# Side-chain replacements in a minibinder for a PRELI/MSF1 domain

The target is a tetrapod PRELI/MSF1 domain-containing protein.

Target sequence: MGVVLDVKNVYRYPFQEVVNSYLNKFSILNVPNVYLEEESWLDMKTRVMTLKSRCLTWAQYASLNEESVYRECKDNPNWTEFIQRGTISITGAGILNCVLETFAYTFLKQGVKKSISIMETILQERYGCPFS

Starting minibinder, 93 residues: MKKIKFKFSSLSFDDFLGFGLIFAYYPDAFMPLVKFVIDISNDNDDSDIESIEKEIGENHLRFVIKFKDSTLTLDLEFDDDDDFTLTIEFEDN

Modelled complex:
């Protein structure tokens, strides 16, 4: 069972700049007491990056997974499409698992909103004004 | 009457993970909620749950779970700065 959050955003920056910002930021991140596993695939010829992440912390209570795609927009090579699916499943609370999944969905939605905002700020700081 | 209230600040700009997993942004809020609800679930039979009421808004999430002899209220509110207040109340009827 569980809940799913789907997100789509367009960063008004070329693919390489978005990918560089993502990879550099992720490599320096330190979140204490949270252990994550991420797999990534980058294809510079097709300008697509795919990511799969899962949280290993609390795996006996919660299954938290993300699949993300960054790809150059078909209509504008100066823009990058971001598509993400997050999935959350809680175990251990019986019939109340769905209550916890609703809270998790709410927190995940706020987290994605913040993540997009942060990425846009980083892009503007590193590369200047977005493309029209 | 047992009332538990948590208040948490949002993560700063420097805590960015690059993806939206809940543990990246709200690690100190979600786990206490999960643990408390699991403890309540372990102390009660699923058949003792008489009703679950919910209210979902743009900046607000509230559940009221009624058991045979008690009521669990979970209340989450976000403010204008994306800070939030999580209130957990467990009361005997």
């Amino acid at each position: 069972m569980g809940v799913v959050l789907d997100v789509k955003n367009v960063y008004r920056y070329p693919f390489q700049e978005v990918v560089n910002s993502y990879l550099n930021k992720f490599s320096i991140l330190n979140v204490p007491n949270v252990y994550l596993e991420e797999e990534s695939w980058l294809d510079m010829k097709t300008r697509v990056m795919t990511l799969k992440s899962r949280c290993l912390t609390w795996a006996q209570y919660a299954s938290l997974n993300e699949e993300s795609v960054y790809r150059e927009c078909k209509d504008n090579p100066n823009w990058t499409e971001f598509i993400q699916r997050g999935t959350i499943s809680i175990t251990g609370a019986g019939i109340l698992n769905c209550v916890l999944e609703t809270f998790a969905y709410t927190f995940l939605k706020q987290g994605v909103k913040k993540s997009i905002s942060i990425m846009e700020t980083i892009l503007q700081e590193r590369y200047g004004c977005p493309f029209s | 009457m047992k009332k538990i209230k948590f208040k948490f600040s949002s993560l700063s700009f420097d805590d960015f993970l690059g993806f939206g997993l809940i543990f990246a942004y709200y690690p100190d809020a979600f786990m206490p909620l999960v643990k408390f609800v699991i403890d309540i679930s372990n102390d009660n039979d699923d058949s003792d749950i008489e009703s679950i009421e919910k209210e979902i808004g743009e900046n607000h999430l509230r559940f009221v779970i009624k058991f045979k002899d008690s009521t669990l209220t979970l209340d989450l509110e976000f403010d204008d700065d994306d800070d939030f207040t999580l209130t957990i109340e467990f009361e005997d009827n």

The site is largely hydrophobic. The binder's helix and sheet meet a helical stretch of the target carrying L96, V99, L100, F103 and F107. The binder's helix also reaches target W58, Y61 and E66, while the preceding loop lies near target K25 and L29.

All structures here are computed models, and the effects on binding are predicted from them rather than measured. Each mutant is made from the current lead, initially the starting design, and compared with it.

## L to F at position 21

Binder L21, in the helix, touches target L36 and E66, with a backbone hydrogen bond to E66. Phenylalanine leaves predicted binding about the same and is not kept. F21 meets target N65 and E66 without that bond, apparently an even trade.

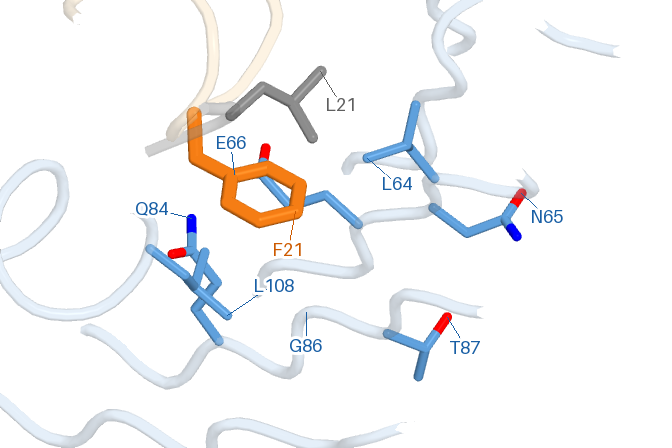
L to F at position 21 near target N65 and E66, with the old side chain gray, the new one orange and target residues blue. Dashes in these pictures mark polar contacts in a single prediction; the text follows the consensus of the predictions, so the two can differ.

## L to F at position 11

Binder loop residue L11 makes a backbone hydrogen bond to target K114. With phenylalanine, the modelled interaction is essentially unchanged, and the current lead stays. F11 only grazes K114, suggesting that the lost bond contributes little.

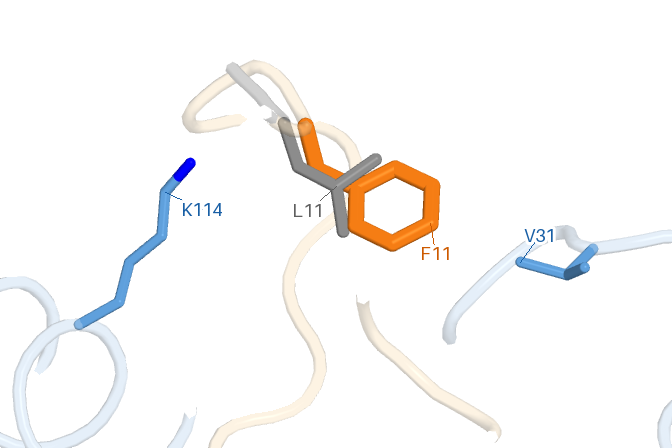
L to F at position 11, with target V31 and K114.

## L to Y at position 17 and L to V at position 33

Binder L17 touches target L29 and V31 from the loop, while helical L33 rests against target L100 and F103. Together the replacements are predicted to diminish binding, so both are dropped.

Y17 moves to target K25, I118 and I122, V33 scarcely reaches target L100, and binder F30 loses target I90. Thinner packing or a rearranged loop could be responsible.

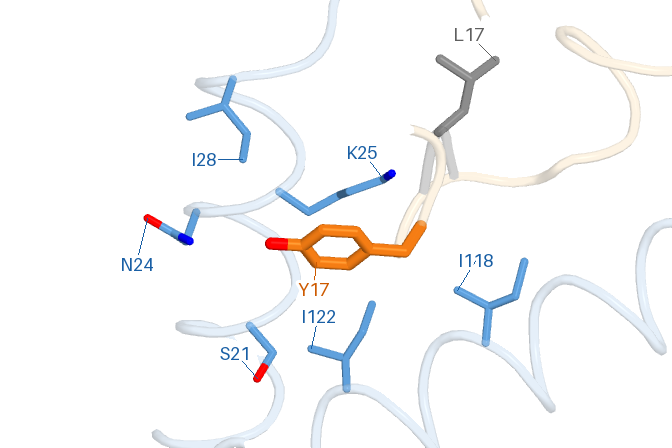
L to Y at position 17 near target K25, I118 and I122, with the old binder overlaid on the new pose.

## G to N at position 18 and F to Y at position 67

Binder G18, in the loop, brushes target Y22, and F67, in the third strand, brushes target L96. Predicted binding is stronger, and this mutant becomes the current lead.

N18 lightly contacts target E38, while Y67 remains marginal. Binder D46 gains a hydrogen bond to the backbone of target I95, and binder F19 loses target F26. Replacing glycine may restrain the loop, but neither replacement is tested alone.

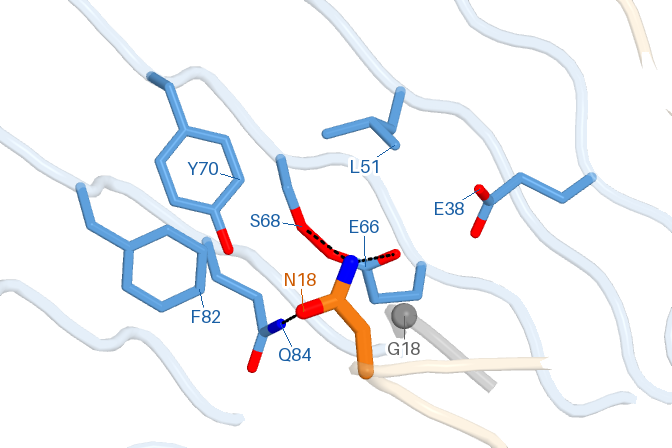
G to N at position 18 near target E38 and E66, with the old binder overlaid on the new pose.

## F to I at position 23

In the binder's helix, F23 lies against target W58 and L64. Isoleucine makes little difference to predicted binding and is not retained. The pose shifts, I23 skims target L64 and L108, and binder Y26 and F78 lose target Q110 and F107, respectively. The contacts do not explain this tolerance.

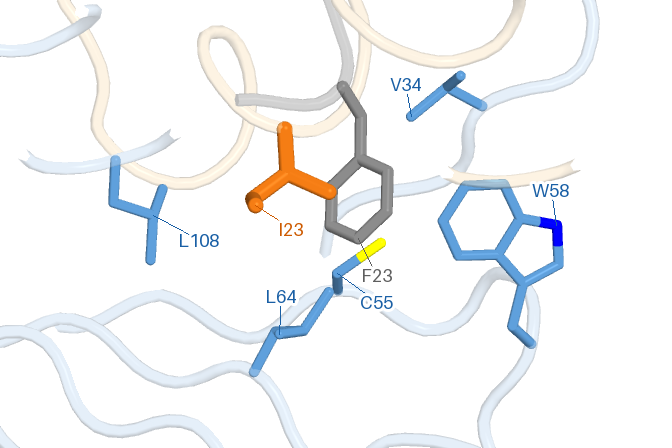
F to I at position 23, with target W58, L64 and L108.

## L to M at position 33 and I to Y at position 49

Binder L33 contacts target L100 and F103, and loop residue I49 contacts target L96. The modelled interaction gets weaker, and the pair is discarded.

M33 keeps both partners, but Y49 switches to target I95. Binder D46 loses its packing and hydrogen bond there, and binder Y26 loses target Q110. The bulky tyrosine may displace D46, though methionine could also contribute.

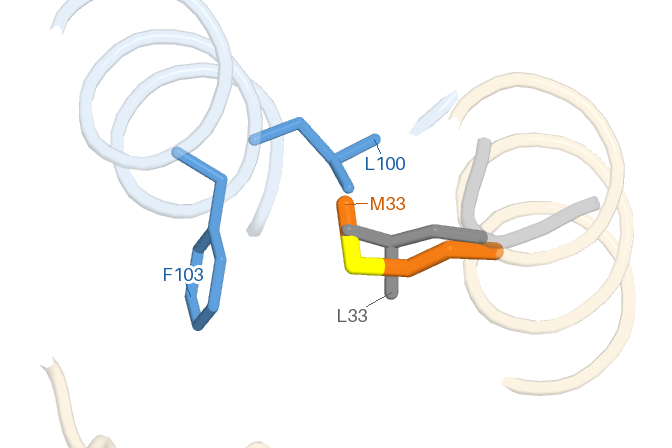
L to M at position 33, with target L100 and F103.

## I to T at position 52

Binder I52, in the second strand, makes only glancing contact with target L96 and V99. Threonine brings a large predicted loss and is rejected.

T52 has no consistent target partner, the pose shifts, and binder Y26 loses target Q110. Isoleucine probably supports the surrounding hydrophobic packing in a way that a smaller, polar residue cannot.

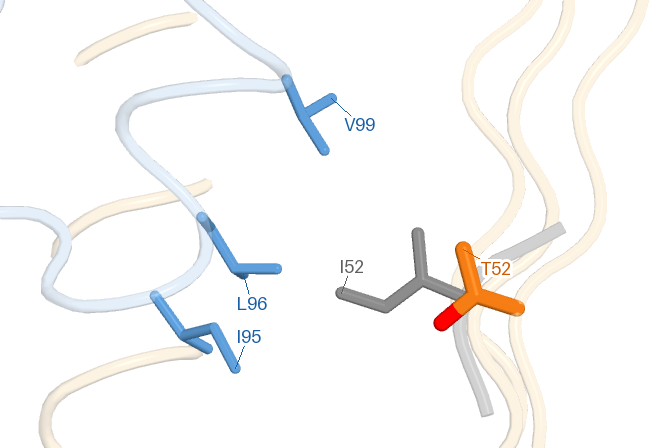
I to T at position 52, with target I95, L96 and V99.

## M to L at position 31 and L to Q at position 61

Binder M31, in the helix, meets target W58 and Y61; L61, in the third strand, meets target T102, F103 and T106. Predicted binding holds about level, so the current lead stands. L31 retains W58, while binder Q61 retains F103 and hydrogen-bonds to T106, perhaps offsetting the lost packing.

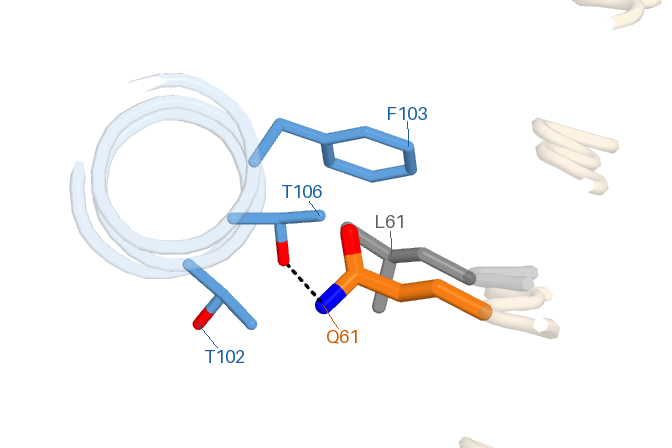
L to Q at position 61, with target T102, F103 and T106.

## S to A at position 41

Late in the binder's helix, S41 touches target A93 and hydrogen-bonds to its backbone. Alanine gives no clear predicted gain or loss, and serine stays. A41 still touches A93, although binder F78 loses target F107. The hydroxyl appears dispensable, possibly because bonding to the target merely replaces bonding to water.

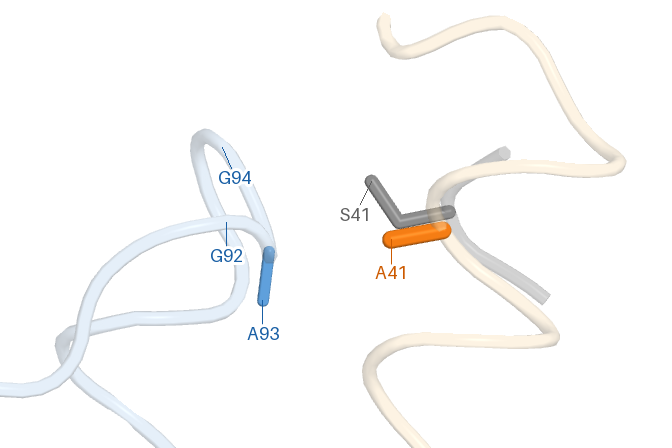
S to A at position 41, with target G92, A93 and G94.

## F to V at position 19

Early in the binder's helix, F19 only grazes target E66. The modelled interaction is about as strong with valine, which is not adopted. V19 brushes target L36. Neither residue is well engaged in these poses, so there is probably little to lose.

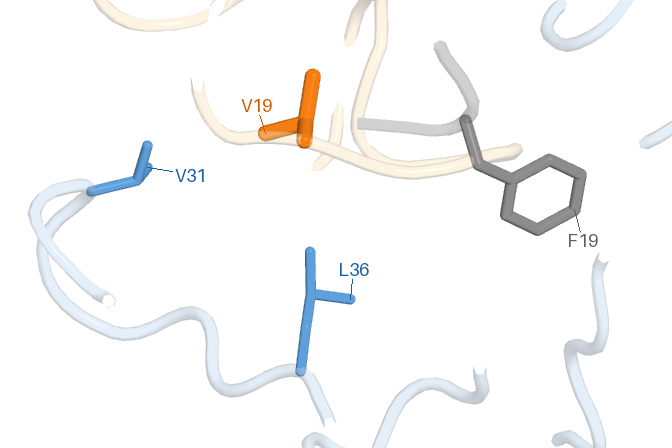
F to V at position 19 near target V31 and L36, with the old binder overlaid on the new pose.

## L to T at position 11

In the current lead, binder L11 has no stable target partner. Threonine leaves predicted binding much as it was and is set aside. T11 also finds no partner, which may explain the indifference, although the pose shifts and binder Y26 loses target Q110.

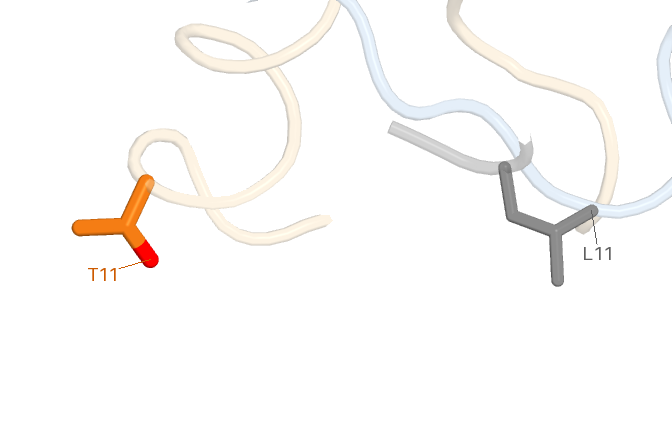
L to T at position 11, with the old binder overlaid on the new pose and no target residue near enough to draw.

## P to A at position 27

Binder P27 sits within the helix, just reaching target V34 and W58. Alanine is predicted to boost binding, and this mutant becomes the current lead.

A27 settles against W58 as the pose shifts. Binder L11 and F13 gain target V31 and K114, respectively, and binder D14 forms a backbone hydrogen bond to target K25. Binder Y26 and F78 give up target Q110 and T106. Proline lacks the amide hydrogen needed for helical hydrogen bonding, so alanine plausibly lets the helix and neighbouring loop seat better.

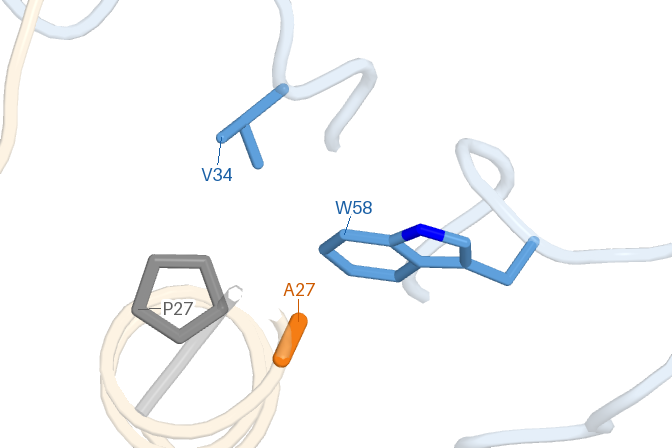
P to A at position 27, with target V34 and W58.

## L to D at position 17 and F to T at position 19

Binder L17 now contacts target Y22, K25, F26 and L29. Binder F19 now fills a pocket formed by target L5, V7, E66, Q84, G86, L108 and V112, with a backbone hydrogen bond to E66. Predicted binding is weaker with the pair, which is dropped.

The pose shifts: D17 only skims K25 and F26, and T19 leaves the pocket for Y22 and K25. The binder's loop loses further contacts, despite gains by its I22, F23 and F78. Lost hydrophobic burial is a likely cause.

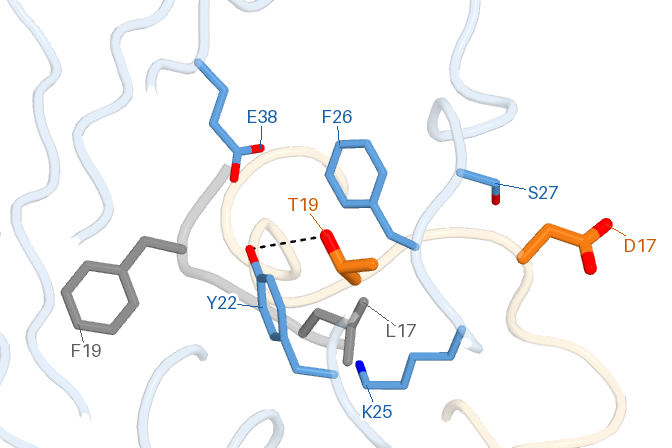
L to D at position 17 and F to T at position 19 near target Y22, K25 and F26, with the old binder overlaid on the new pose.

## L to D at position 17 and N to Y at position 44

Binder L17 again starts against target Y22, K25, F26 and L29, while loop residue N44 has no regular target contact. The modelled interaction hardly changes in strength, and neither replacement is kept.

D17 touches Y22, Y44 remains unengaged, and other contacts are traded. Aspartate thus seems tolerable, pointing to T19 as the likelier cause of the preceding loss.

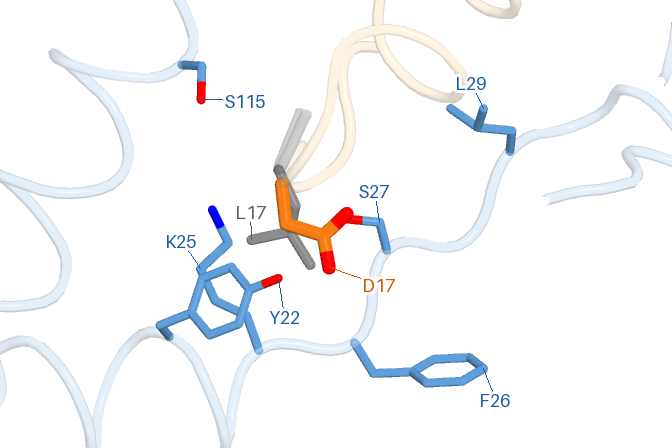
L to D at position 17, with target Y22, K25, F26 and L29.

## E to D at position 58

Binder E58 lies in a loop without lasting target contact. Predicted binding is similar with aspartate, and the current lead remains. Binder L11 loses target V31, but D58 keeps the charge and stays off the interface, probably explaining the tolerance.

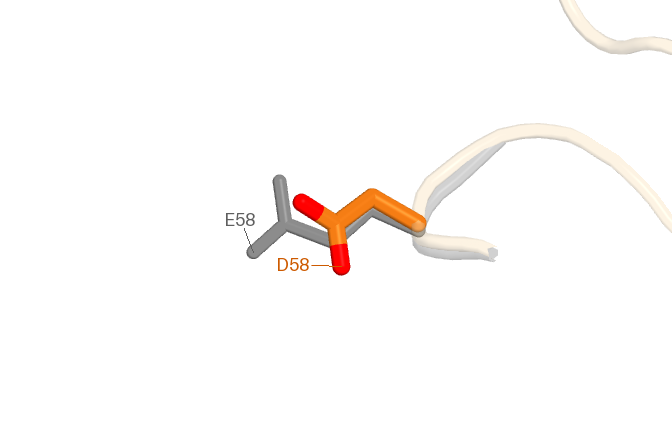
E to D at position 58, with no target residue near enough to draw.

## S to M at position 9 and F to N at position 63

Binder loop residue S9 touches target P32, and F63, in the third strand, covers target V99, T102 and F103. The modelled interaction gets much weaker, and both replacements are rejected.

M9 disengages, N63 loses T102, and several binder loop contacts disappear, although binder F23 gains target L108. A small polar amide probably substitutes poorly for a ring on this hydrophobic surface, but position 9 may share responsibility.

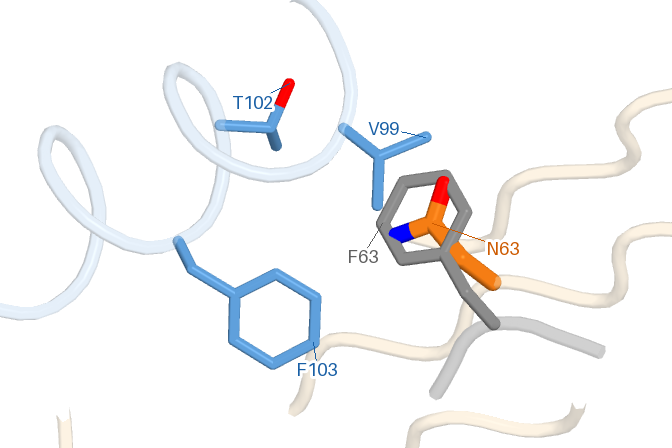
F to N at position 63, with target V99, T102 and F103.

## F to T at position 19 and I to F at position 38

Binder F19 occupies its pocket, while I38, farther along the helix, touches target Y61, G92 and A93. The result is a predicted loss, and the current lead is retained.

F38 adds target I90, T91 and L100, but the pose shifts, loop contacts are lost, and T19 merely brushes target Y22 and F26. Both T19 mutants vacate the pocket, suggesting a shared cause, though neither isolates it.

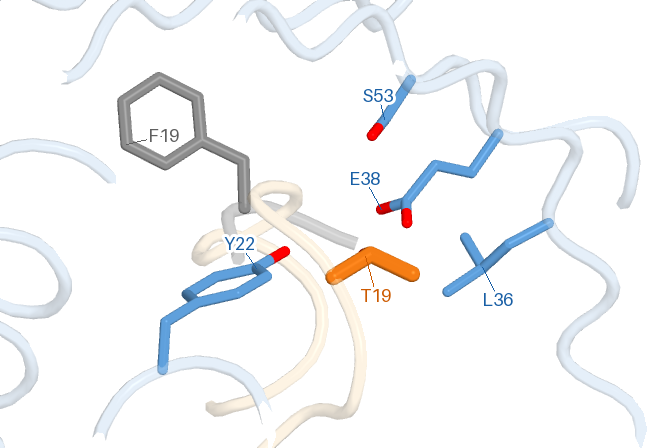
F to T at position 19 near target Y22, L36 and E38, with the old binder overlaid on the new pose.

## The resulting design and the target's preferences

The best design carries G to N at position 18, P to A at position 27 and F to Y at position 67. Its predicted binding is much stronger than the starting design's, and its interface is modelled with confidence.

Final sequence: MKKIKFKFSSLSFDDFLNFGLIFAYYADAFMPLVKFVIDISNDNDDSDIESIEKEIGENHLRFVIKYKDSTLTLDLEFDDDDDFTLTIEFEDN

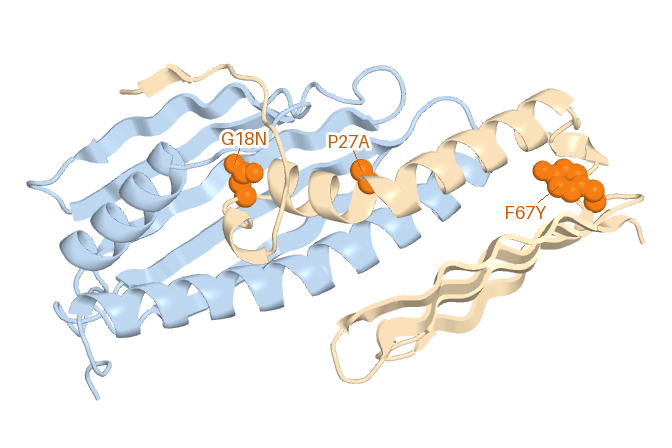
The final complex, with the target pale blue, the binder pale orange and the side chains that differ from the start as orange spheres.

The predictions favor a hydrophobic face against target L96 through F107, supplied by binder F30, V34, V37, I49, F63, L76 and their neighbours. They also favor isoleucine at binder position 52, despite its sparse contacts. In the binder's helix, they prefer alanine to proline at 27, beside target W58, and appear to want a large nonpolar residue at 19 once it reaches the pocket near target L108 and V112. Binder N18 and Y67 are supported only as a pair.

In the final model, binder K2 and I4 also make backbone hydrogen bonds with target S40 and E38. Binder K3, K5 and D82 form salt bridges with target E39, E37 and K114, respectively. No mutant tests these positions.

Binder positions 11, 21, 23, 41 and 58 tolerate the single replacements tried, without predicted benefit. The predictions argue most directly against threonine at 52. Less certainly, because the evidence comes from paired replacements, they argue against a bulky ring at 49 and small polar side chains at 63 or in the pocket filled by F19.